# Side-chain recognition between a minibinder and a recombinase domain

The target was the resolvase/invertase-type recombinase catalytic domain-containing protein of Clostridium saccharobutylicum.

Target sequence: MKVAIYANNSLTMNCDEQLRLCKEYINSYYNENYIDKVFIYEEKSTSTNNNFVFSKLMADAASKNFDILICYNLKSFFKNLKNFQNTYTLLDHYGIDLISVSEKLNTNTNPYEKPLISLILNAFLNLEG

Starting binder sequence: MSEEERRELVERIVERQEEKAEREVERYRREKYPNNPDVEETFRAVFRKLVKPFKEILFEELQ

Predicted structure:
Amino acid sequence: MKVAIYANNSLTMNCDEQLRLCKEYINSYYNENYIDKVFIYEEKSTSTNNNFVFSKLMADAASKNFDILICYNLKSFFKNLKNFQNTYTLLDHYGIDLISVSEKLNTNTNPYEKPLISLILNAFLNLEG
Amino acid sequence: MSEEERRELVERIVERQEEKAEREVERYRREKYPNNPDVEETFRAVFRKLVKPFKEILFEELQ
């Protein structure tokens, strides 16, 4: 199993702390023999919509370079709800599970939650009226 | 708008959108799992995980 960690500097938590907490989660919930590789993606730029590291992450996801994407919290990963909807739709299409440590979200261990995440996002964006 | 007014607006938006999501989940349950009552409990569990980050994201969007 290949894991990607995405960390994004914020006013409340820097990338190093996010990485530490994501690595602790991996070590607590997954046997080391199940983890073939851990890829690290650190967005240390300011909080703008122009995230080169995020773009690299999504390109690598499209190439199926990893099976699980982990972030510390959803706010550090998603800049707005439309971005959340679009990104989650792509990850689900690629067969990549999403883990967010602080929200205790883990679609790898709770696959029945996947369609409900999509429904909630769609309802929040009022796509069907 | 003040931060307090923005926070109150976010709360109202999330409450309204939660009601919409509940209706969509009920439609989904009727269509896909008509004999499974656990879908609503699963929705509430997922929504509880998402509500705080949704509020935080919306708060930043409303500038």

Every structure and every effect on binding described here came from computation, and none from experiment.

## Candidate 1: F54K

According to the structural model, F54K greatly decreased binding to the target. F54, in the binder's second helix, had rested among target L81, F84, I120, L121 and F124. Lysine reached only L81 and F124, and the binder shifted, its Q17 losing contact with target A123 and F124. A flexible, charged chain was probably a poor substitute for an aromatic ring in so hydrophobic a site. The starting design remained the template.

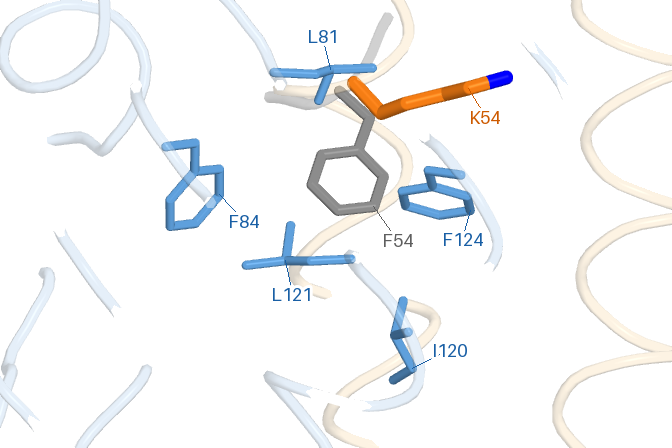
F54K, with the old side chain in gray, the new one in orange, and target L81, F84, I120, L121 and F124 in blue. Dashes in these pictures mark polar contacts in a single prediction; the description keeps to bonds found in a majority of the models.

## Candidate 2: V25I

Predicted binding, given V25I, stayed about level. In the first helix, valine had touched target L116, and the longer isoleucine reached I120 as well. Binder Y28 and T42 lost their contacts with L116 while binder F43 and V46 gained them, suggesting that the packing was redistributed more than improved. The mutation was not kept.

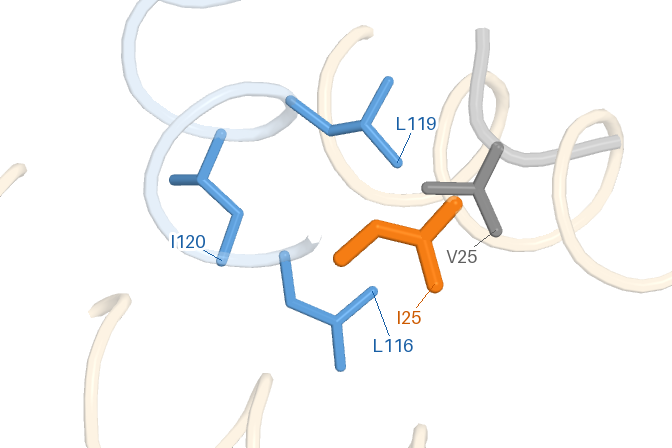
V25I beside target L116, L119 and I120.

## Candidate 3: V46T

V46T raised the computed affinity. Valine, in the second helix, had packed against target E113 and I120; threonine kept E113 and exchanged I120 for L116. In the first helix, binder Q17 and K20 gained hydrogen bonds to the target backbone at N126 and A123, respectively. Threonine is close to valine in shape but carries a hydroxyl, which may have suited a position between a charged residue and a hydrophobic surface. This candidate became the template.

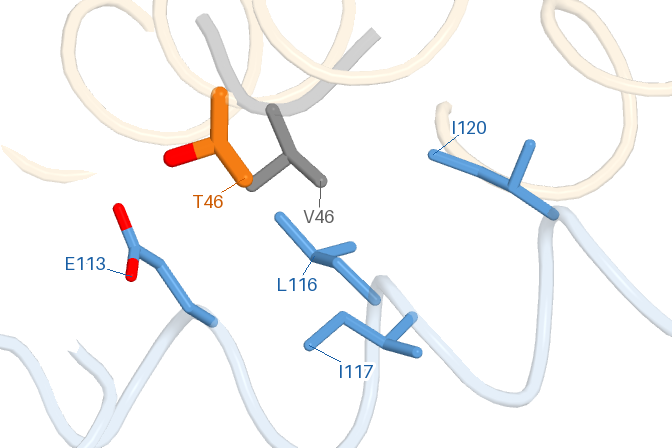
V46T with target E113, L116, I117 and I120.

## Candidate 4: I57Y

In the model, I57Y left binding essentially unaffected. Isoleucine, toward the end of the second helix, had lain against target K75, N80 and L81. Tyrosine retained these, reached F78 and K79, and formed hydrogen bonds to the backbone of L74 and F78. However, binder K20 lost its bond to target A123, and binder A21 and V25 lost some packing, which may have offset the local gain. The template kept isoleucine.

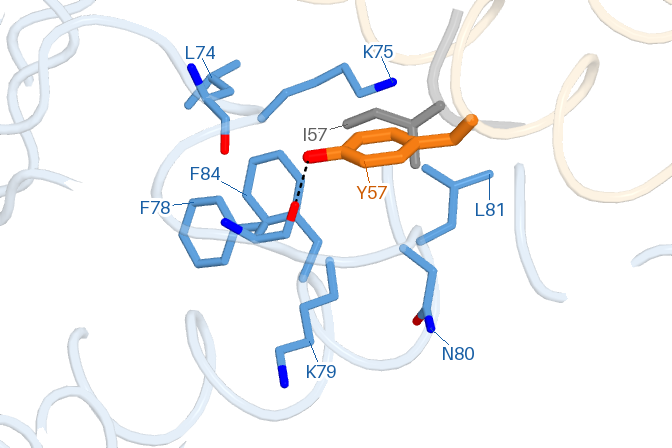
I57Y among target L74, K75, F78, K79, N80, L81 and F84.

## Candidate 5: T42A

With T42A, predicted binding rose. Threonine and alanine at this second-helix position both touched target Y112, so the informative changes lay elsewhere. Binder T46 gained a hydrogen bond to target N110, binder L50 reached target L116, and binder F54 reached target L74. The smaller, helix-favoring alanine may have let the helix settle more comfortably against the target. T42A joined V46T in the template.

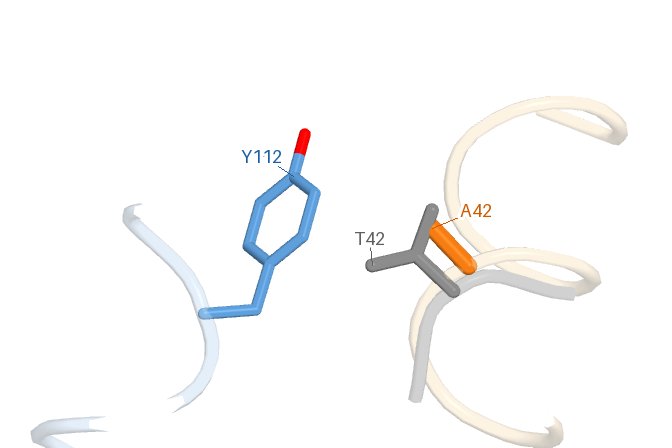
T42A next to target Y112.

## Candidate 6: E61S

E61S kept the computed affinity about where it was. Near the binder's C-terminus, glutamate had touched target N80 and hydrogen-bonded to the backbone of L81. The short serine made no persistent contact with the target, implying that those interactions contributed little in this template. The mutation was set aside.

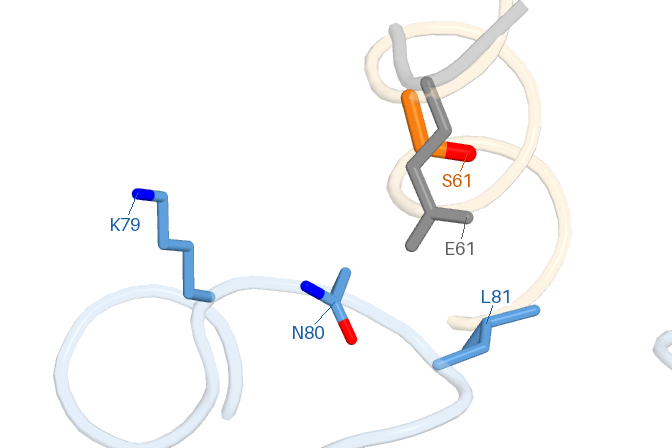
E61S near target K79, N80 and L81.

## Candidate 7: K49R

The model predicted little change in binding from K49R. Lysine, in the middle of the second helix, had formed a salt bridge with target E113, a hydrogen bond to the backbone of target K104, and a packing contact with that same residue. Arginine gave up the packing but preserved both polar interactions, as might be expected of another long, positive side chain. The template was unchanged.

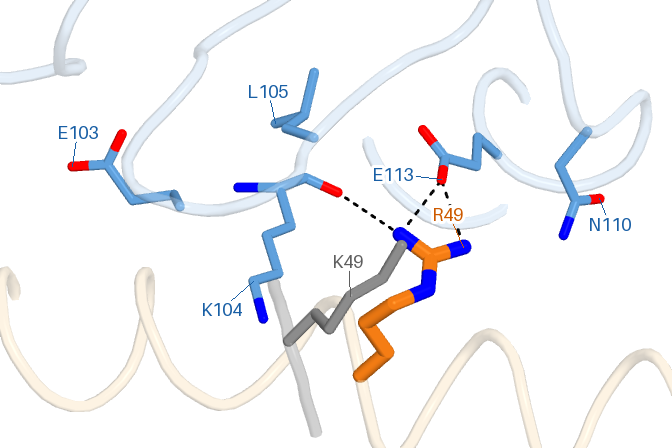
K49R with target E103, K104, L105, N110 and E113.

## Candidate 8: F43Y

Predicted binding dropped sharply with F43Y. In the second helix, phenylalanine had packed against target Y112 and L116, whereas tyrosine kept only L116. The hydrogen bonds from binder T46 to target N110 and from binder Q17 to target A123 also disappeared. The added hydroxyl probably found neither room nor a polar partner, disturbing the fit of both helices. Phenylalanine was retained.

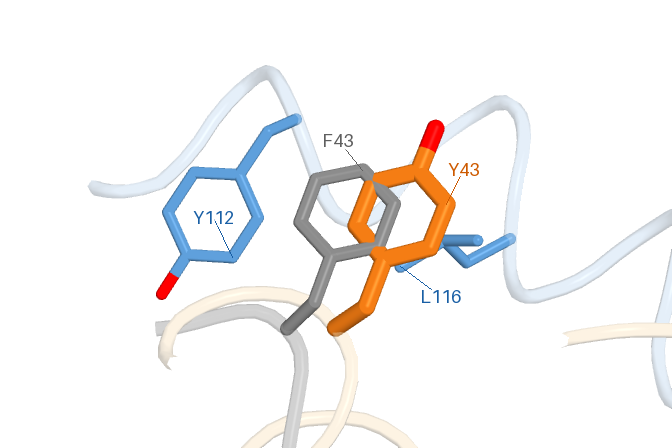
F43Y beside target Y112 and L116.

## Candidate 9: I57Y

Introduced into the T42A/V46T template, I57Y increased the computed affinity. Isoleucine had touched target K75, F78, N80 and L81. Tyrosine added packing against L74 and F84 and hydrogen-bonded to the backbone of L74, K75 and F78. Binder F54 lost its contacts with target L74 and L81, both of which the tyrosine now covered.

A ring with a hydroxyl appeared well suited to a site offering both hydrophobic side chains and accessible backbone. Unlike in candidate 4, the first helix gave up no contacts, which may explain why the same mutation fared differently once A42 was present. I57Y was carried forward into the template.

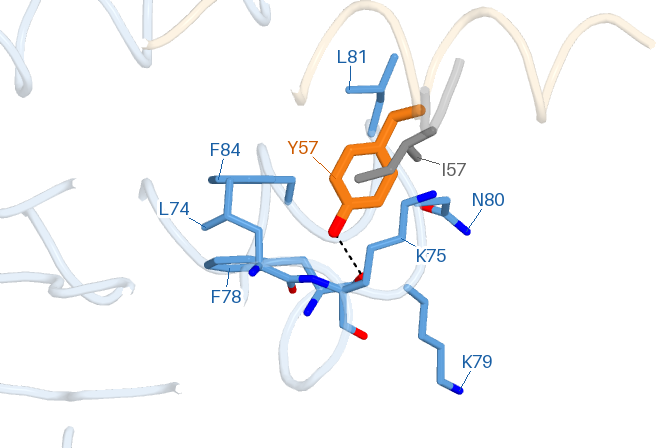
I57Y in the T42A/V46T template, with target L74, K75, F78, K79, N80, L81 and F84.

## Candidate 10: F59W

According to the model, F59W left binding much as it was. Neither phenylalanine nor tryptophan at this position, late in the second helix, made a lasting contact with the target. The larger ring apparently had nothing to engage, and it was not adopted.

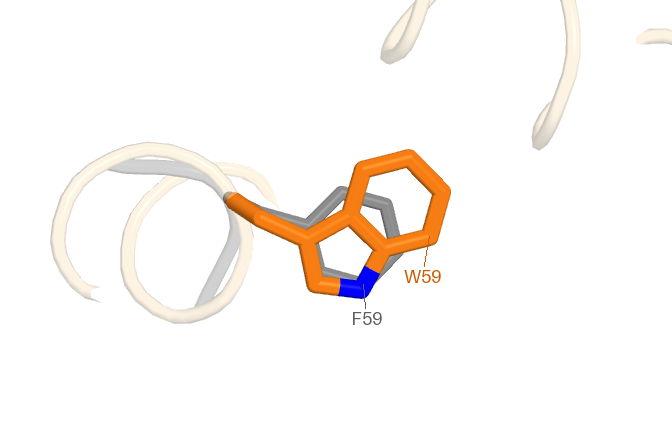
F59W, with no target residue close enough to be drawn.

## Candidate 11: E61D

Given E61D, predicted binding held steady. Glutamate had packed against target N80 and L81 and hydrogen-bonded to the L81 backbone. The shorter aspartate lost the packing but kept the bond and the negative charge. As with serine, the result suggested that packing here mattered little. Glutamate stayed in the template.

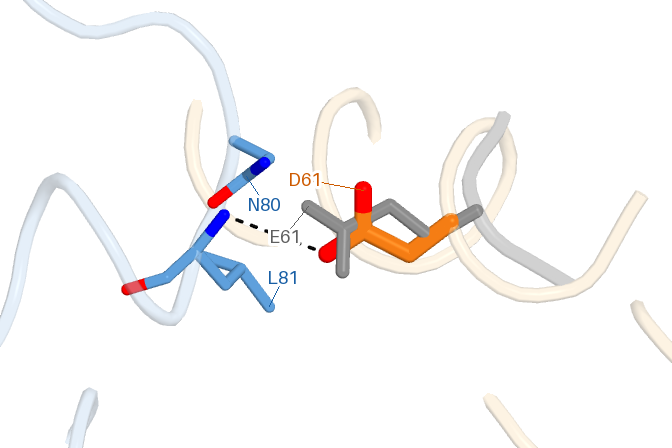
E61D beside target N80 and L81.

## Candidate 12: K49R

In the template containing Y57, K49R made no appreciable difference to the computed affinity. Arginine again preserved the salt bridge with target E113 and the bond to the target K104 backbone, without lysine's packing on K104. Binder K20 lost its hydrogen bond to target A123 at no evident cost. The two basic residues seemed interchangeable at position 49, and lysine was kept.

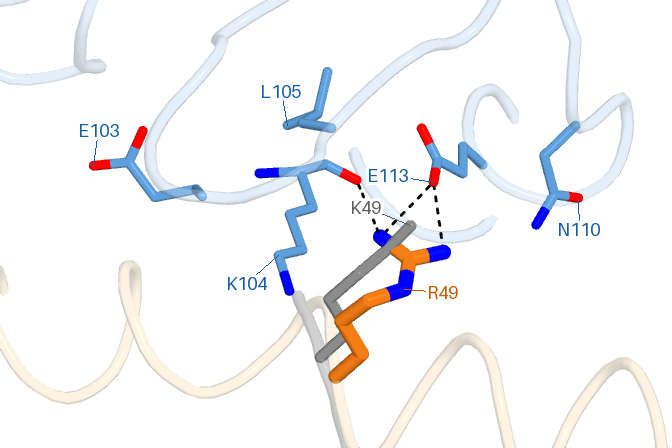
K49R in the template containing Y57, with target E103, K104, L105, N110 and E113.

## Candidate 13: E24Q

The structural model indicated that E24Q decreased binding. Glutamate, in the first helix, had only grazed target L119, while the neutral glutamine formed a hydrogen bond to target N122. Other contacts rearranged: among those lost were binder K20 with target A123, binder A21 with target F124, and binder F43 with target Y112. The new bond may not have compensated for these losses or for the removal of a negative charge. The mutation was discarded.

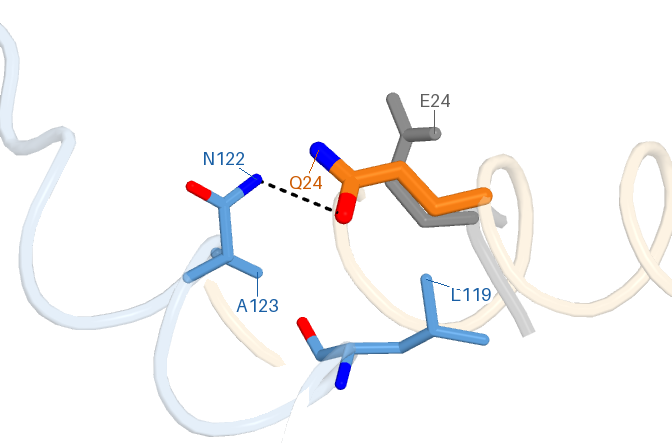
E24Q near target L119, N122 and A123.

## Candidate 14: Q17R

Predicted binding remained roughly level with Q17R. From the first helix, glutamine had hydrogen-bonded to the target backbone at A123 and N126 and packed against F124 and L127. Arginine bonded to the backbone of F124 instead and still packed against that residue, while binder K20 lost its backbone bonds. This end of the target helix seemed to accept more than one arrangement of polar partners. The template kept glutamine.

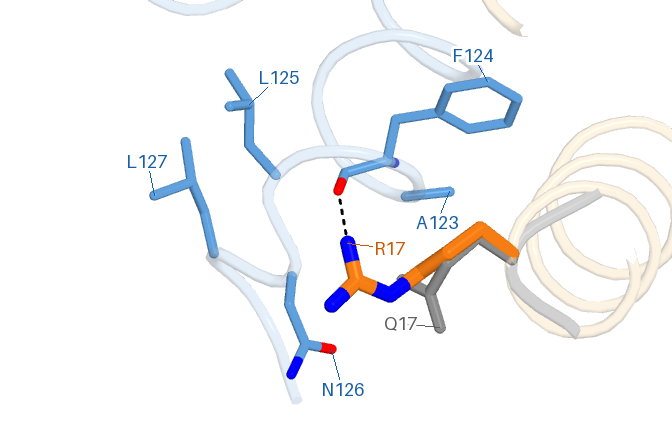
Q17R with target A123, F124, L125, N126 and L127.

## Candidate 15: K55F

K55F lowered the computed affinity. Lysine, in the second helix, had packed against target F124, but phenylalanine scarcely reached it. Binder T46 also lost its hydrogen bond to target N110, and binder K20 its bond to target A123. Lysine's flexible hydrocarbon stem could probably lie along F124 in a way that a rigid ring could not. The template was left as it stood.

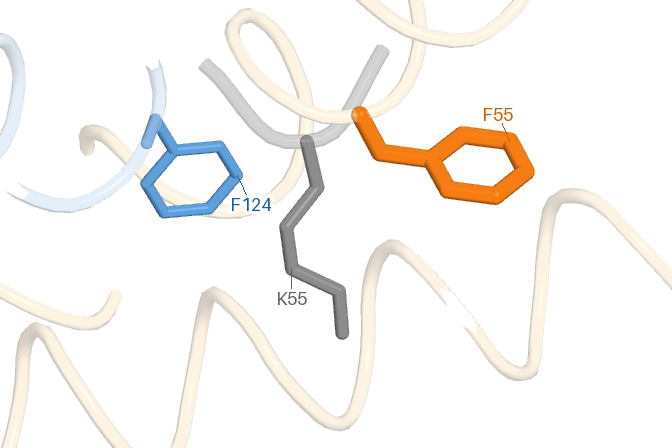
K55F next to target F124.

## Candidate 16: E61K

In the model, E61K greatly weakened binding. Lysine lost glutamate's packing against target N80 and L81, along with the hydrogen bond to the L81 backbone. Binder Q17, K20 and F43 lost contacts too.

Serine had also given up the local contacts, in an earlier template, without penalty, so their loss alone was an unlikely cause. Charge reversal offered a better explanation, since a positive side chain might be repelled by a target segment containing K75 and K79. The mutation was not kept.

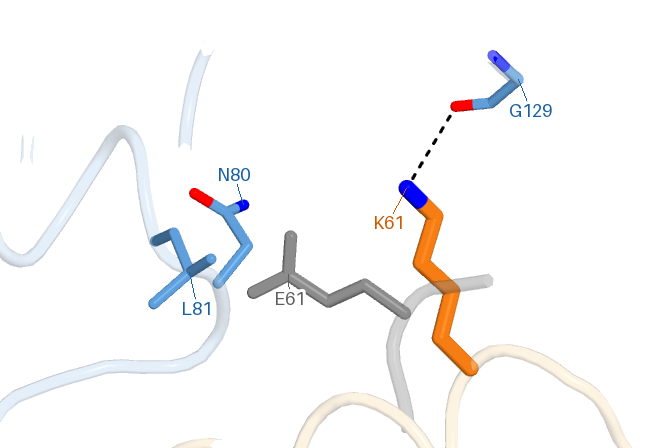
E61K with target N80, L81 and G129.

## Candidate 17: K49M

Given K49M, predicted binding stayed about the same. Methionine only brushed target K104 and E113, giving up lysine's backbone hydrogen bond and salt bridge. Binder Y57 meanwhile traded its bonds to the backbone of target L74 and K75 for one to target E103. Either the salt bridge contributed little or the rearrangement made up for it; the contacts did not distinguish the two. Lysine remained in the template.

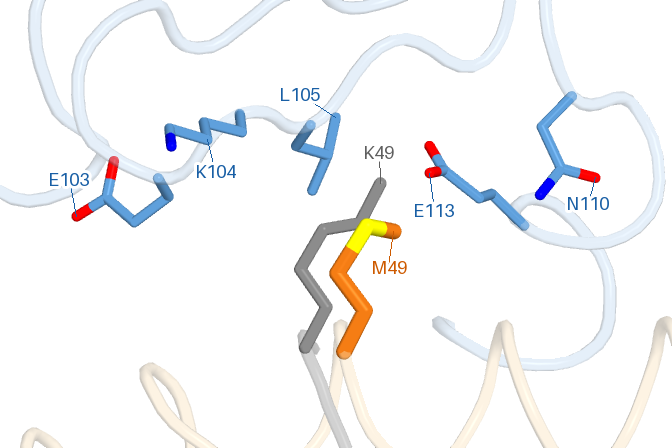
K49M with target E103, K104, L105, N110 and E113.

## The final design: T42A/V46T/I57Y

The best design overall was candidate 9, which combined T42A/V46T/I57Y. It was predicted to bind far better than the starting design, and its interface was modelled with confidence.

Final binder sequence: MSEEERRELVERIVERQEEKAEREVERYRREKYPNNPDVEEAFRATFRKLVKPFKEYLFEELQ

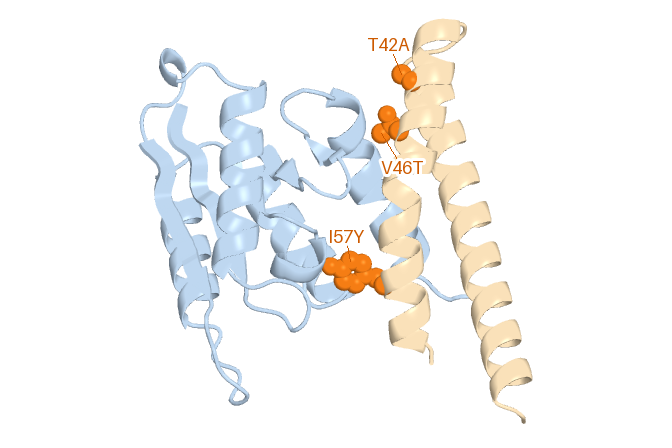
The whole final complex, with the target in pale blue, the binder in pale orange, and the side chains that differ from the start as orange spheres.

## What the predictions favored at this target

The predictions favored a hydrophobic center with polar interactions at its margins. Binder F54 lay among target F84, I117, I120, L121 and F124, and binder F43 against target Y112 and L116. Both positions preferred phenylalanine to the more polar residue tried. Binder A21, V25, Y28, F47, L50 and L58 extended this packing, although of these only position 25 was varied, and it accepted isoleucine as readily as valine.

The gains all came in the binder's second helix. The model favored a small alanine at 42 against target Y112, and a compact, hydroxyl-bearing threonine at 46, within reach of target N110. With those in place, it favored tyrosine at 57, able to pack against target L81 and F84 while bonding to the backbone at L74, K75 and F78.

The binder's periphery was more permissive. Position 17 accepted glutamine or arginine, 49 accepted lysine, arginine or methionine, 59 accepted either aromatic residue tried, and 61 accepted an acidic residue or serine. The predictions argued most strongly against lysine at 54 or 61 and tyrosine at 43, and also against glutamine in place of glutamate at 24 and phenylalanine in place of lysine at 55. A new local contact was not enough in itself: the favored mutations appeared to be those that suited their own site while leaving both helices well seated on the target.